# Mutating an antibody against a bacterial DNA-binding protein

The target is a DNA-binding protein from Pseudomonadota: MTLRTADEAKAELRAKGVSITQWAIANRFSPNLVFEVLGGRKKCVRGQTHEIAIKLGLKAGEICVDPASALESSRFVA

The starting antibody Fv, numbered sequentially along each chain: VH: EVQLVESGGGLVQPGGSLRLSCAASGFTFSDYTMHWVRQAPGKGLEWVSAISANSSFIYYADSVKGRFTISRDNSKNTLYLQMNSLRAEDTAVYYCARLYLGDDYSEDDRDVWGQGTLVTVSS VL: DIQMTQSPSSLSASVGDRVTITCQASQDIRNYLNWYQQKPGKAPKLLIYDATNLETGVPSRFSGSGSGTDFTFTISSLQPEDIATYYCQQTFDYPITFGQGTKVEIK

All structures and binding effects here are computed predictions, with no measurement behind them.

## 1. Heavy S56R and light R30I

Heavy Ser56 grazes target Lys10, while light Arg30 hydrogen-bonds to the backbone of target Arg28 despite their like charges. What do S56R/R30I do?

The ranking hardly moves, so the start remains the incumbent. Ile30 rests against target Arg28. Arg56 forms a salt bridge with target Asp7 but sits near Lys10, so attraction and repulsion may cancel.

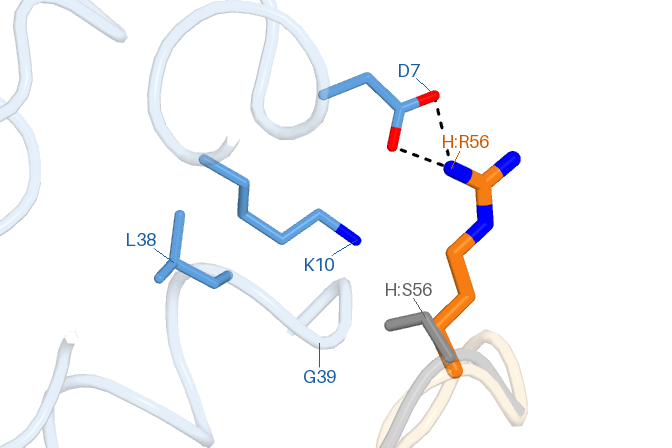
Heavy S56R, old side chain gray and new orange, with target Asp7 and Lys10 in blue. Each close-up shows one of several predicted models, with close polar atoms joined by dashes; some don't hold up in repeat predictions, and the text doesn't count them.

## 2. Heavy S52I/S56G/D103N

Heavy Ser52 touches target Gly39, Ser56 is peripheral, and Asp103 pairs with target Arg41 while hydrogen-bonding to Gln48 and Thr49. How does S52I/S56G/D103N fare?

It ranks about level and is dropped. Asn103 loses the salt bridge but keeps the hydrogen bonds and adds one to target Arg46's backbone, perhaps compensating.

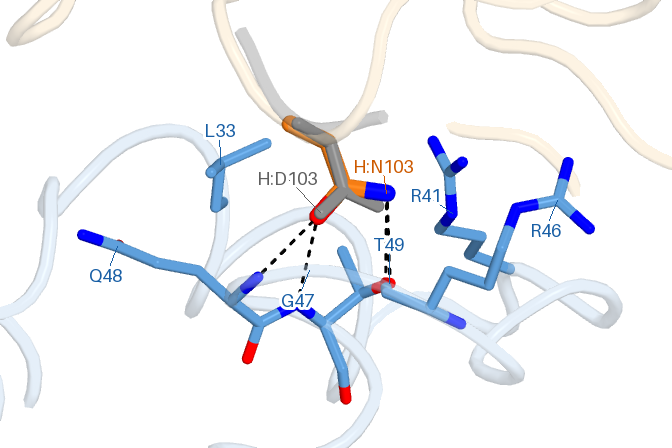
Heavy D103N with target Arg41, Arg46, Gln48 and Thr49.

## 3. Heavy D31W/A53L/D103I and light Y94F

Heavy Asp31, Ala53 and Asp103 meet target Lys42, Gly39 and Arg41 respectively, and light Tyr94 meets target Asn32. What if all become more hydrophobic?

The variant ranks lower. Its placement is too uncertain for contacts to explain why.

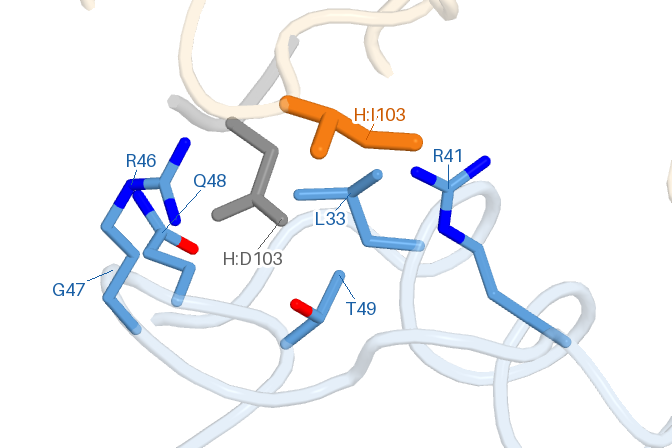
Heavy D103I with target Leu33, Arg41 and Thr49.

## 4. Heavy L101T and light Y94H

Heavy Leu101 lies against target Glu36, and light Tyr94 against target Asn32. What happens with smaller, polar residues in these CDR3 loops?

This variant ranks far higher and becomes the incumbent. Thr101 hydrogen-bonds to target Glu36, and His94 settles against target Phe35. A hydroxyl suits a carboxylate and an imidazole suits an aromatic ring, so either could be responsible.

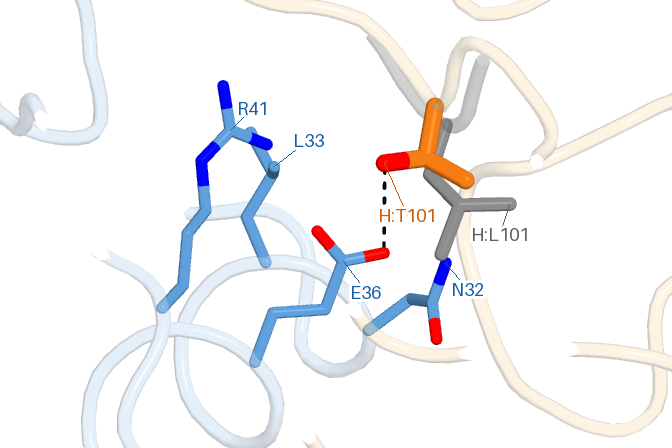
Heavy L101T with target Asn32 and Glu36.

## 5. Heavy N54D/F57L/T101L

Heavy Asn54 hydrogen-bonds to target Gly39, Phe57 covers the target patch around Ile20, Phe35 and Leu38, and Thr101 holds target Glu36. Where does N54D/F57L/T101L land?

It roughly ties the incumbent, which stays. Leu57 still covers the patch, Asp54 keeps the backbone bond, and heavy Thr33 takes over bonding to target Glu36, which may explain the tie.

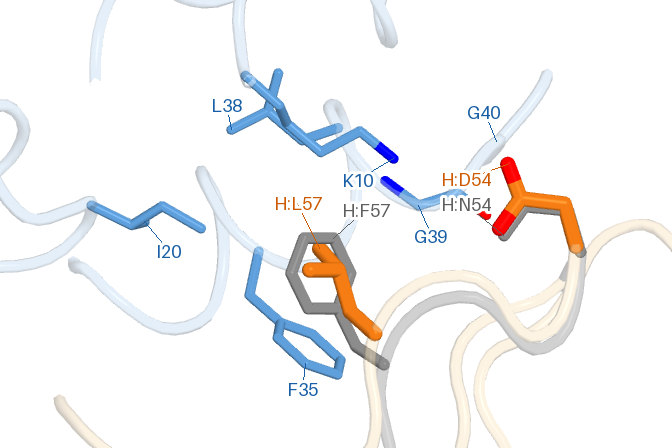
Heavy N54D/F57L with target Ile20, Phe35, Leu38 and Gly39.

## 6. Heavy A53V/F57D

Heavy Ala53 bonds backbone to backbone with target Gly39, and Phe57 touches target Lys10 as well as the patch. How do valine and aspartate compare?

Together they rank lower. Val53 keeps its contacts, while Asp57 pairs with target Lys10 but abandons the patch, and heavy Asn54 loses its bonds to Gly39. The salt bridge probably cannot repay those losses.

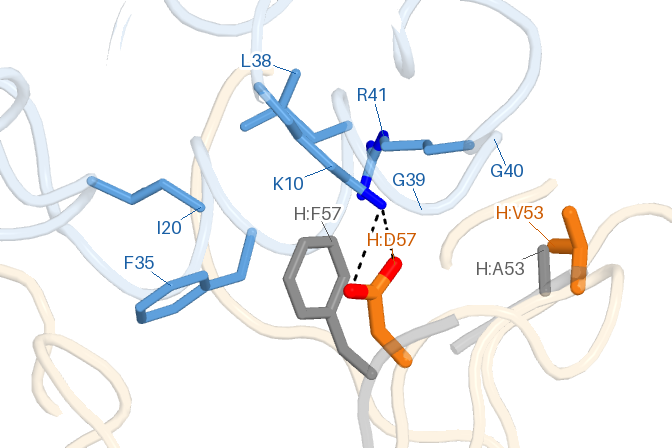
Heavy A53V/F57D with target Lys10, Phe35 and Gly39.

## 7. Heavy T33I/F57R/D109T

Heavy Thr33 touches target Glu36, Phe57 covers the patch, and Asp109 pairs with target Arg41. What follows from T33I/F57R/D109T?

A far lower rank follows, and no reliable pose emerges. Added positive charge may suit this basic surface poorly, but there are no contacts to confirm it.

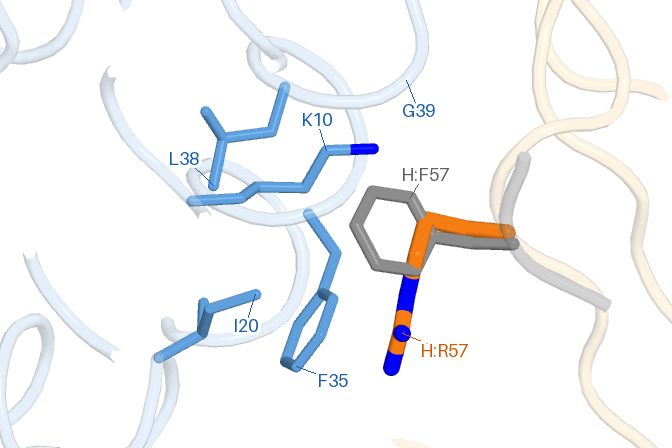
Heavy F57R, laid onto the earlier design's pose, with target Lys10, Ile20 and Phe35.

## 8. Heavy Y32F/T101L and light R30N/H94Y

Heavy Tyr32 has no steady partner, and light Arg30 bonds to target Arg28. What if both change while heavy Thr101 and light His94, at target Glu36 and Phe35, revert?

The result ranks far lower. Asn30 lets go of the target and Leu101 cannot hydrogen-bond through its side chain, though Tyr94 touches target Asn32 and Phe35. The reversions plausibly undo the earlier gain.

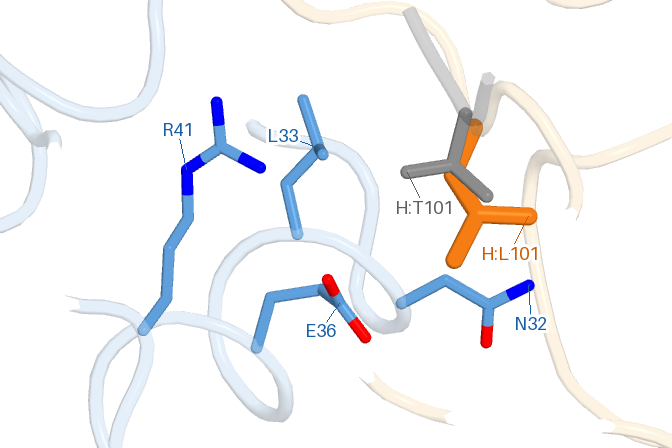
Heavy T101L with target Asn32 and Glu36.

## 9. Heavy T101L and light R30N/N53S/H94Y

Suppose the same mutations facing target Glu36, Arg28 and Phe35 come with light N53S, at a position without steady contact, instead of heavy Y32F. What then?

Again the variant ranks far lower, with the same contact changes. That implicates the shared mutations without separating them.

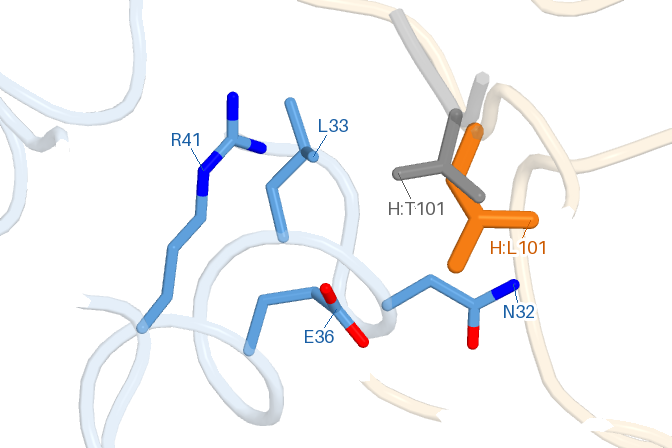
Heavy T101L with target Leu33, Glu36 and Arg41.

## 10. Heavy D108N and light Y32F/F92G

Heavy Asp108 pairs with target Lys43, light Tyr32 hydrogen-bonds to target Gln48, and light Phe92 covers target Ile25, Ser30 and Pro31. What comes of removing a charge, a hydroxyl and a ring?

The design ranks far lower. Those interactions largely vanish, as do heavy Asp103's bonds to target Gln48 and Thr49. The cost is probably cumulative.

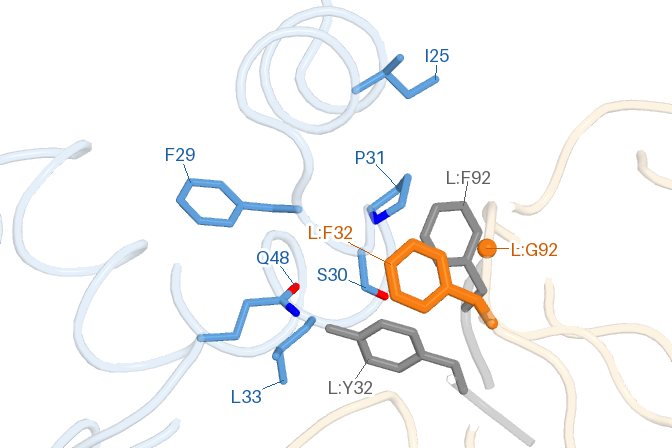
Light Y32F/F92G with target Ile25, Ser30, Pro31 and Gln48.

## 11. Heavy N54Y/F57Y/Y59W/T101K

Heavy Asn54 bonds to target Gly39, Phe57 covers the patch, Tyr59 brushes target Phe35, and Thr101 bonds to target Glu36. How do larger residues do?

They rank lower. Tyr57 keeps the patch, Trp59 meets Phe35, and Lys101 pairs with Glu36. Tyr54, however, loses the Gly39 bonds, which may outweigh the gains.

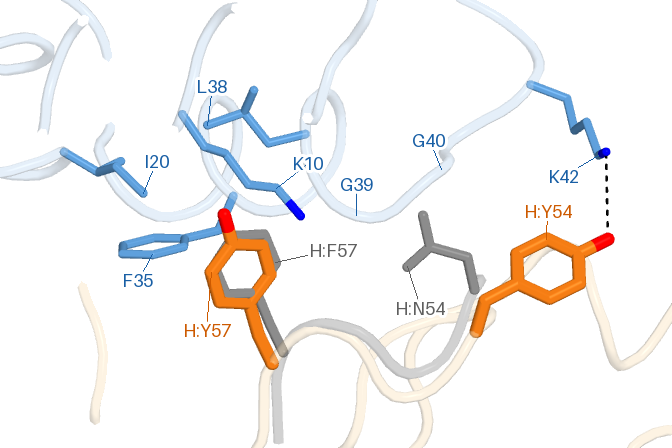
Heavy N54Y/F57Y with target Phe35, Gly39 and Lys42.

## 12. Heavy Y32S/S56G/D103S

Heavy Tyr32 and Ser56 make little or no contact, whereas Asp103 engages target Arg41, Gln48 and Thr49. What if all three shrink?

The rank is essentially unchanged, and the incumbent stays. Ser103 makes just a hydrogen bond to target Arg41, suggesting that this position can do without a charge.

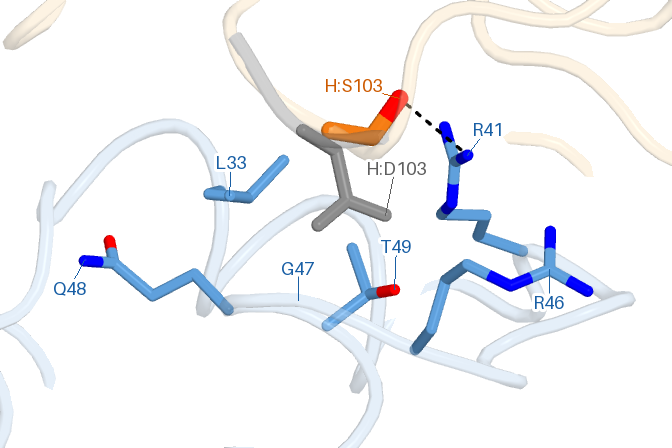
Heavy D103S with target Arg41, Gln48 and Thr49.

## 13. Heavy N54D/F57L and light I96L

Light Ile96 only skims target Asn32. What happens when I96L joins heavy N54D/F57L, at target Gly39 and the patch?

The combination ranks higher and takes over as incumbent. Leu96 nestles against target Asn32, heavy Thr101 hydrogen-bonds to it, and heavy Ser56 bonds to target Lys10. Better fit around Asn32 is a plausible cause, but variant 5 differs at both light 96 and heavy 101, so neither is isolated.

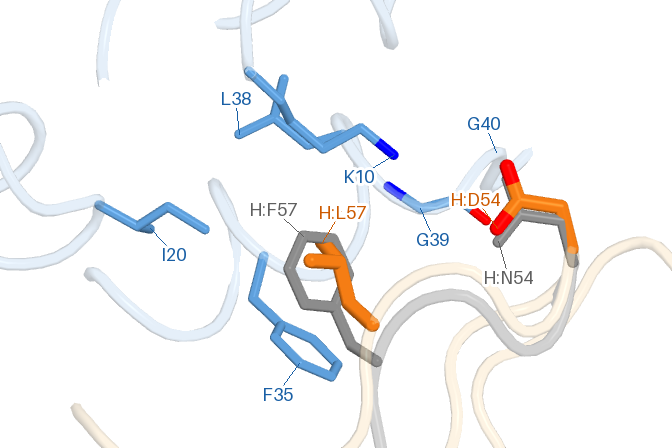
Heavy N54D/F57L with target Lys10, Phe35 and Gly39.

## 14. Heavy Y59S/L99M/T101L and light F92D

Heavy Tyr59 touches target Phe35, Leu99 has no steady contact, and Thr101 bonds to target Asn32 and Glu36. Light Phe92 covers target Ser30 and its neighbours. Where does replacing all four lead?

It leads to a higher rank and a new incumbent. Asp92 gives up the ring's packing but keeps its backbone bonds and adds a hydrogen bond to target Ser30. Leu101 lies against target Glu36, and heavy Ala50 meets target Phe35 as Ser59 recedes. Any of these may contribute.

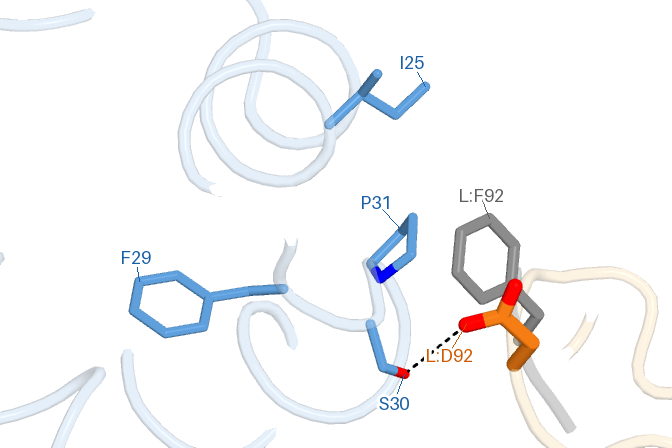
Light F92D with target Ile25, Ser30 and Pro31.

## 15. Heavy L57F/D104E

Heavy Leu57 covers the patch, while Asp104 pairs with target Arg41 and lines the target loop from Lys43 to Arg46. What does slightly more bulk do?

This pair ranks lower. Phe57 adds contact with target Gly39. Glu104 keeps the salt bridge and reaches target Thr49, but loses the Cys44 backbone bond and the Arg46 contact, so the shorter acid may fit better.

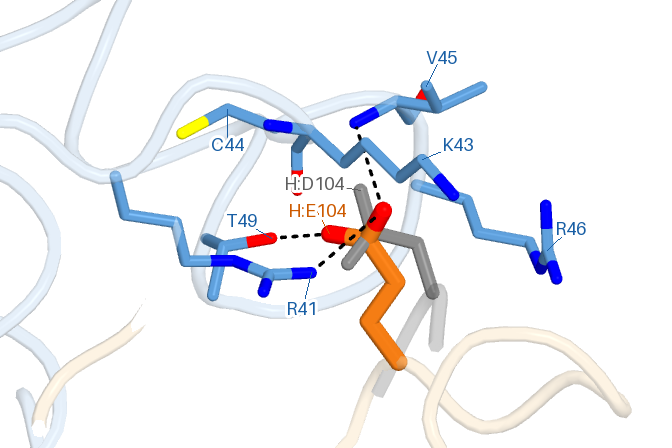
Heavy D104E with target Arg41, Cys44, Arg46 and Thr49.

## 16. Heavy I51V/S52W

Heavy Ile51 scarcely reaches target Phe35, and Ser52 sits against Phe35 and Gly39. How does I51V/S52W compare?

It ranks far lower. Trp52 adds a hydrogen bond to target Glu36, but heavy Ala50 leaves Phe35 and heavy Asp54 approaches the like charge of target Asp7. The large ring probably displaces the loop.

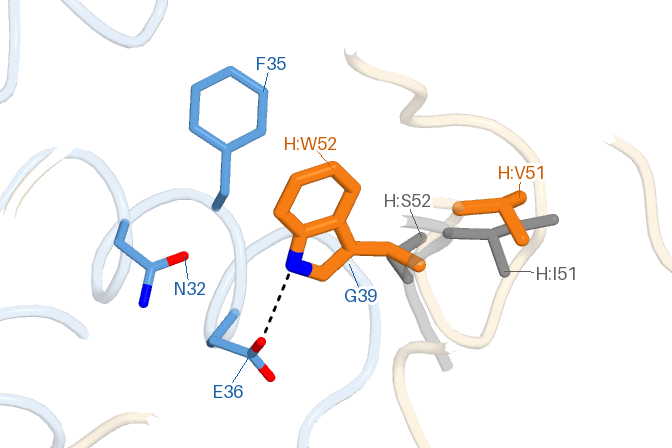
Heavy I51V/S52W with target Phe35, Glu36 and Gly39.

## What the target wants

Variant 14 is best overall and ranks far higher than the start, carrying heavy N54D/F57L/Y59S/L99M and light F92D/Y94H/I96L.

Its sequence: VH: EVQLVESGGGLVQPGGSLRLSCAASGFTFSDYTMHWVRQAPGKGLEWVSAISADSSLISYADSVKGRFTISRDNSKNTLYLQMNSLRAEDTAVYYCARMYLGDDYSEDDRDVWGQGTLVTVSS VL: DIQMTQSPSSLSASVGDRVTITCQASQDIRNYLNWYQQKPGKAPKLLIYDATNLETGVPSRFSGSGSGTDFTFTISSLQPEDIATYYCQQTDDHPLTFGQGTKVEIK

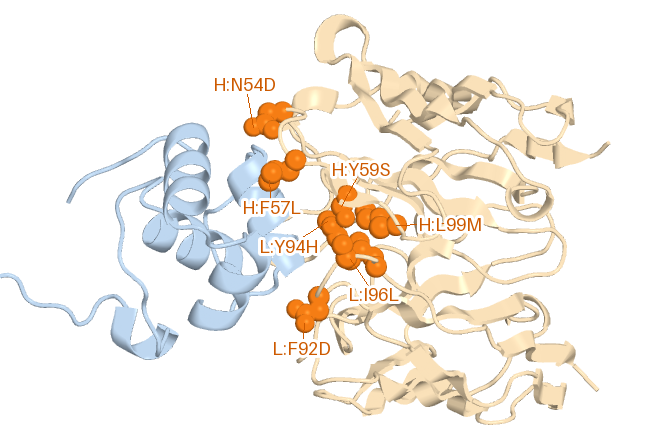
The final complex, target pale blue and binder pale orange, with side chains that differ from the start as orange spheres.

The predictions favor a hydrophobic residue such as leucine at heavy 57, over target Ile20, Phe35 and Leu38. Heavy 53 and 54 do best with compact residues that preserve backbone bonds to target Gly39. Aspartates at heavy 104 and 109 complement target Arg41 and Lys43, while heavy 103 tolerates small neutral polar residues.

On the light chain, the favored arrangement has Arg30 and Tyr32 hydrogen-bonding to target Arg28 and Gln48, with Asp92, His94 and Leu96 around target Ser30, Asn32 and Phe35. Heavy 101 accepts threonine or leucine, hinting that light His94 matters more, although it is never tested alone.

The predictions disfavor variants with a charge at heavy 57, large aromatics at heavy 52 or 54, or several anchoring contacts stripped at once. Because the mutations come in groups, each of these preferences remains an inference.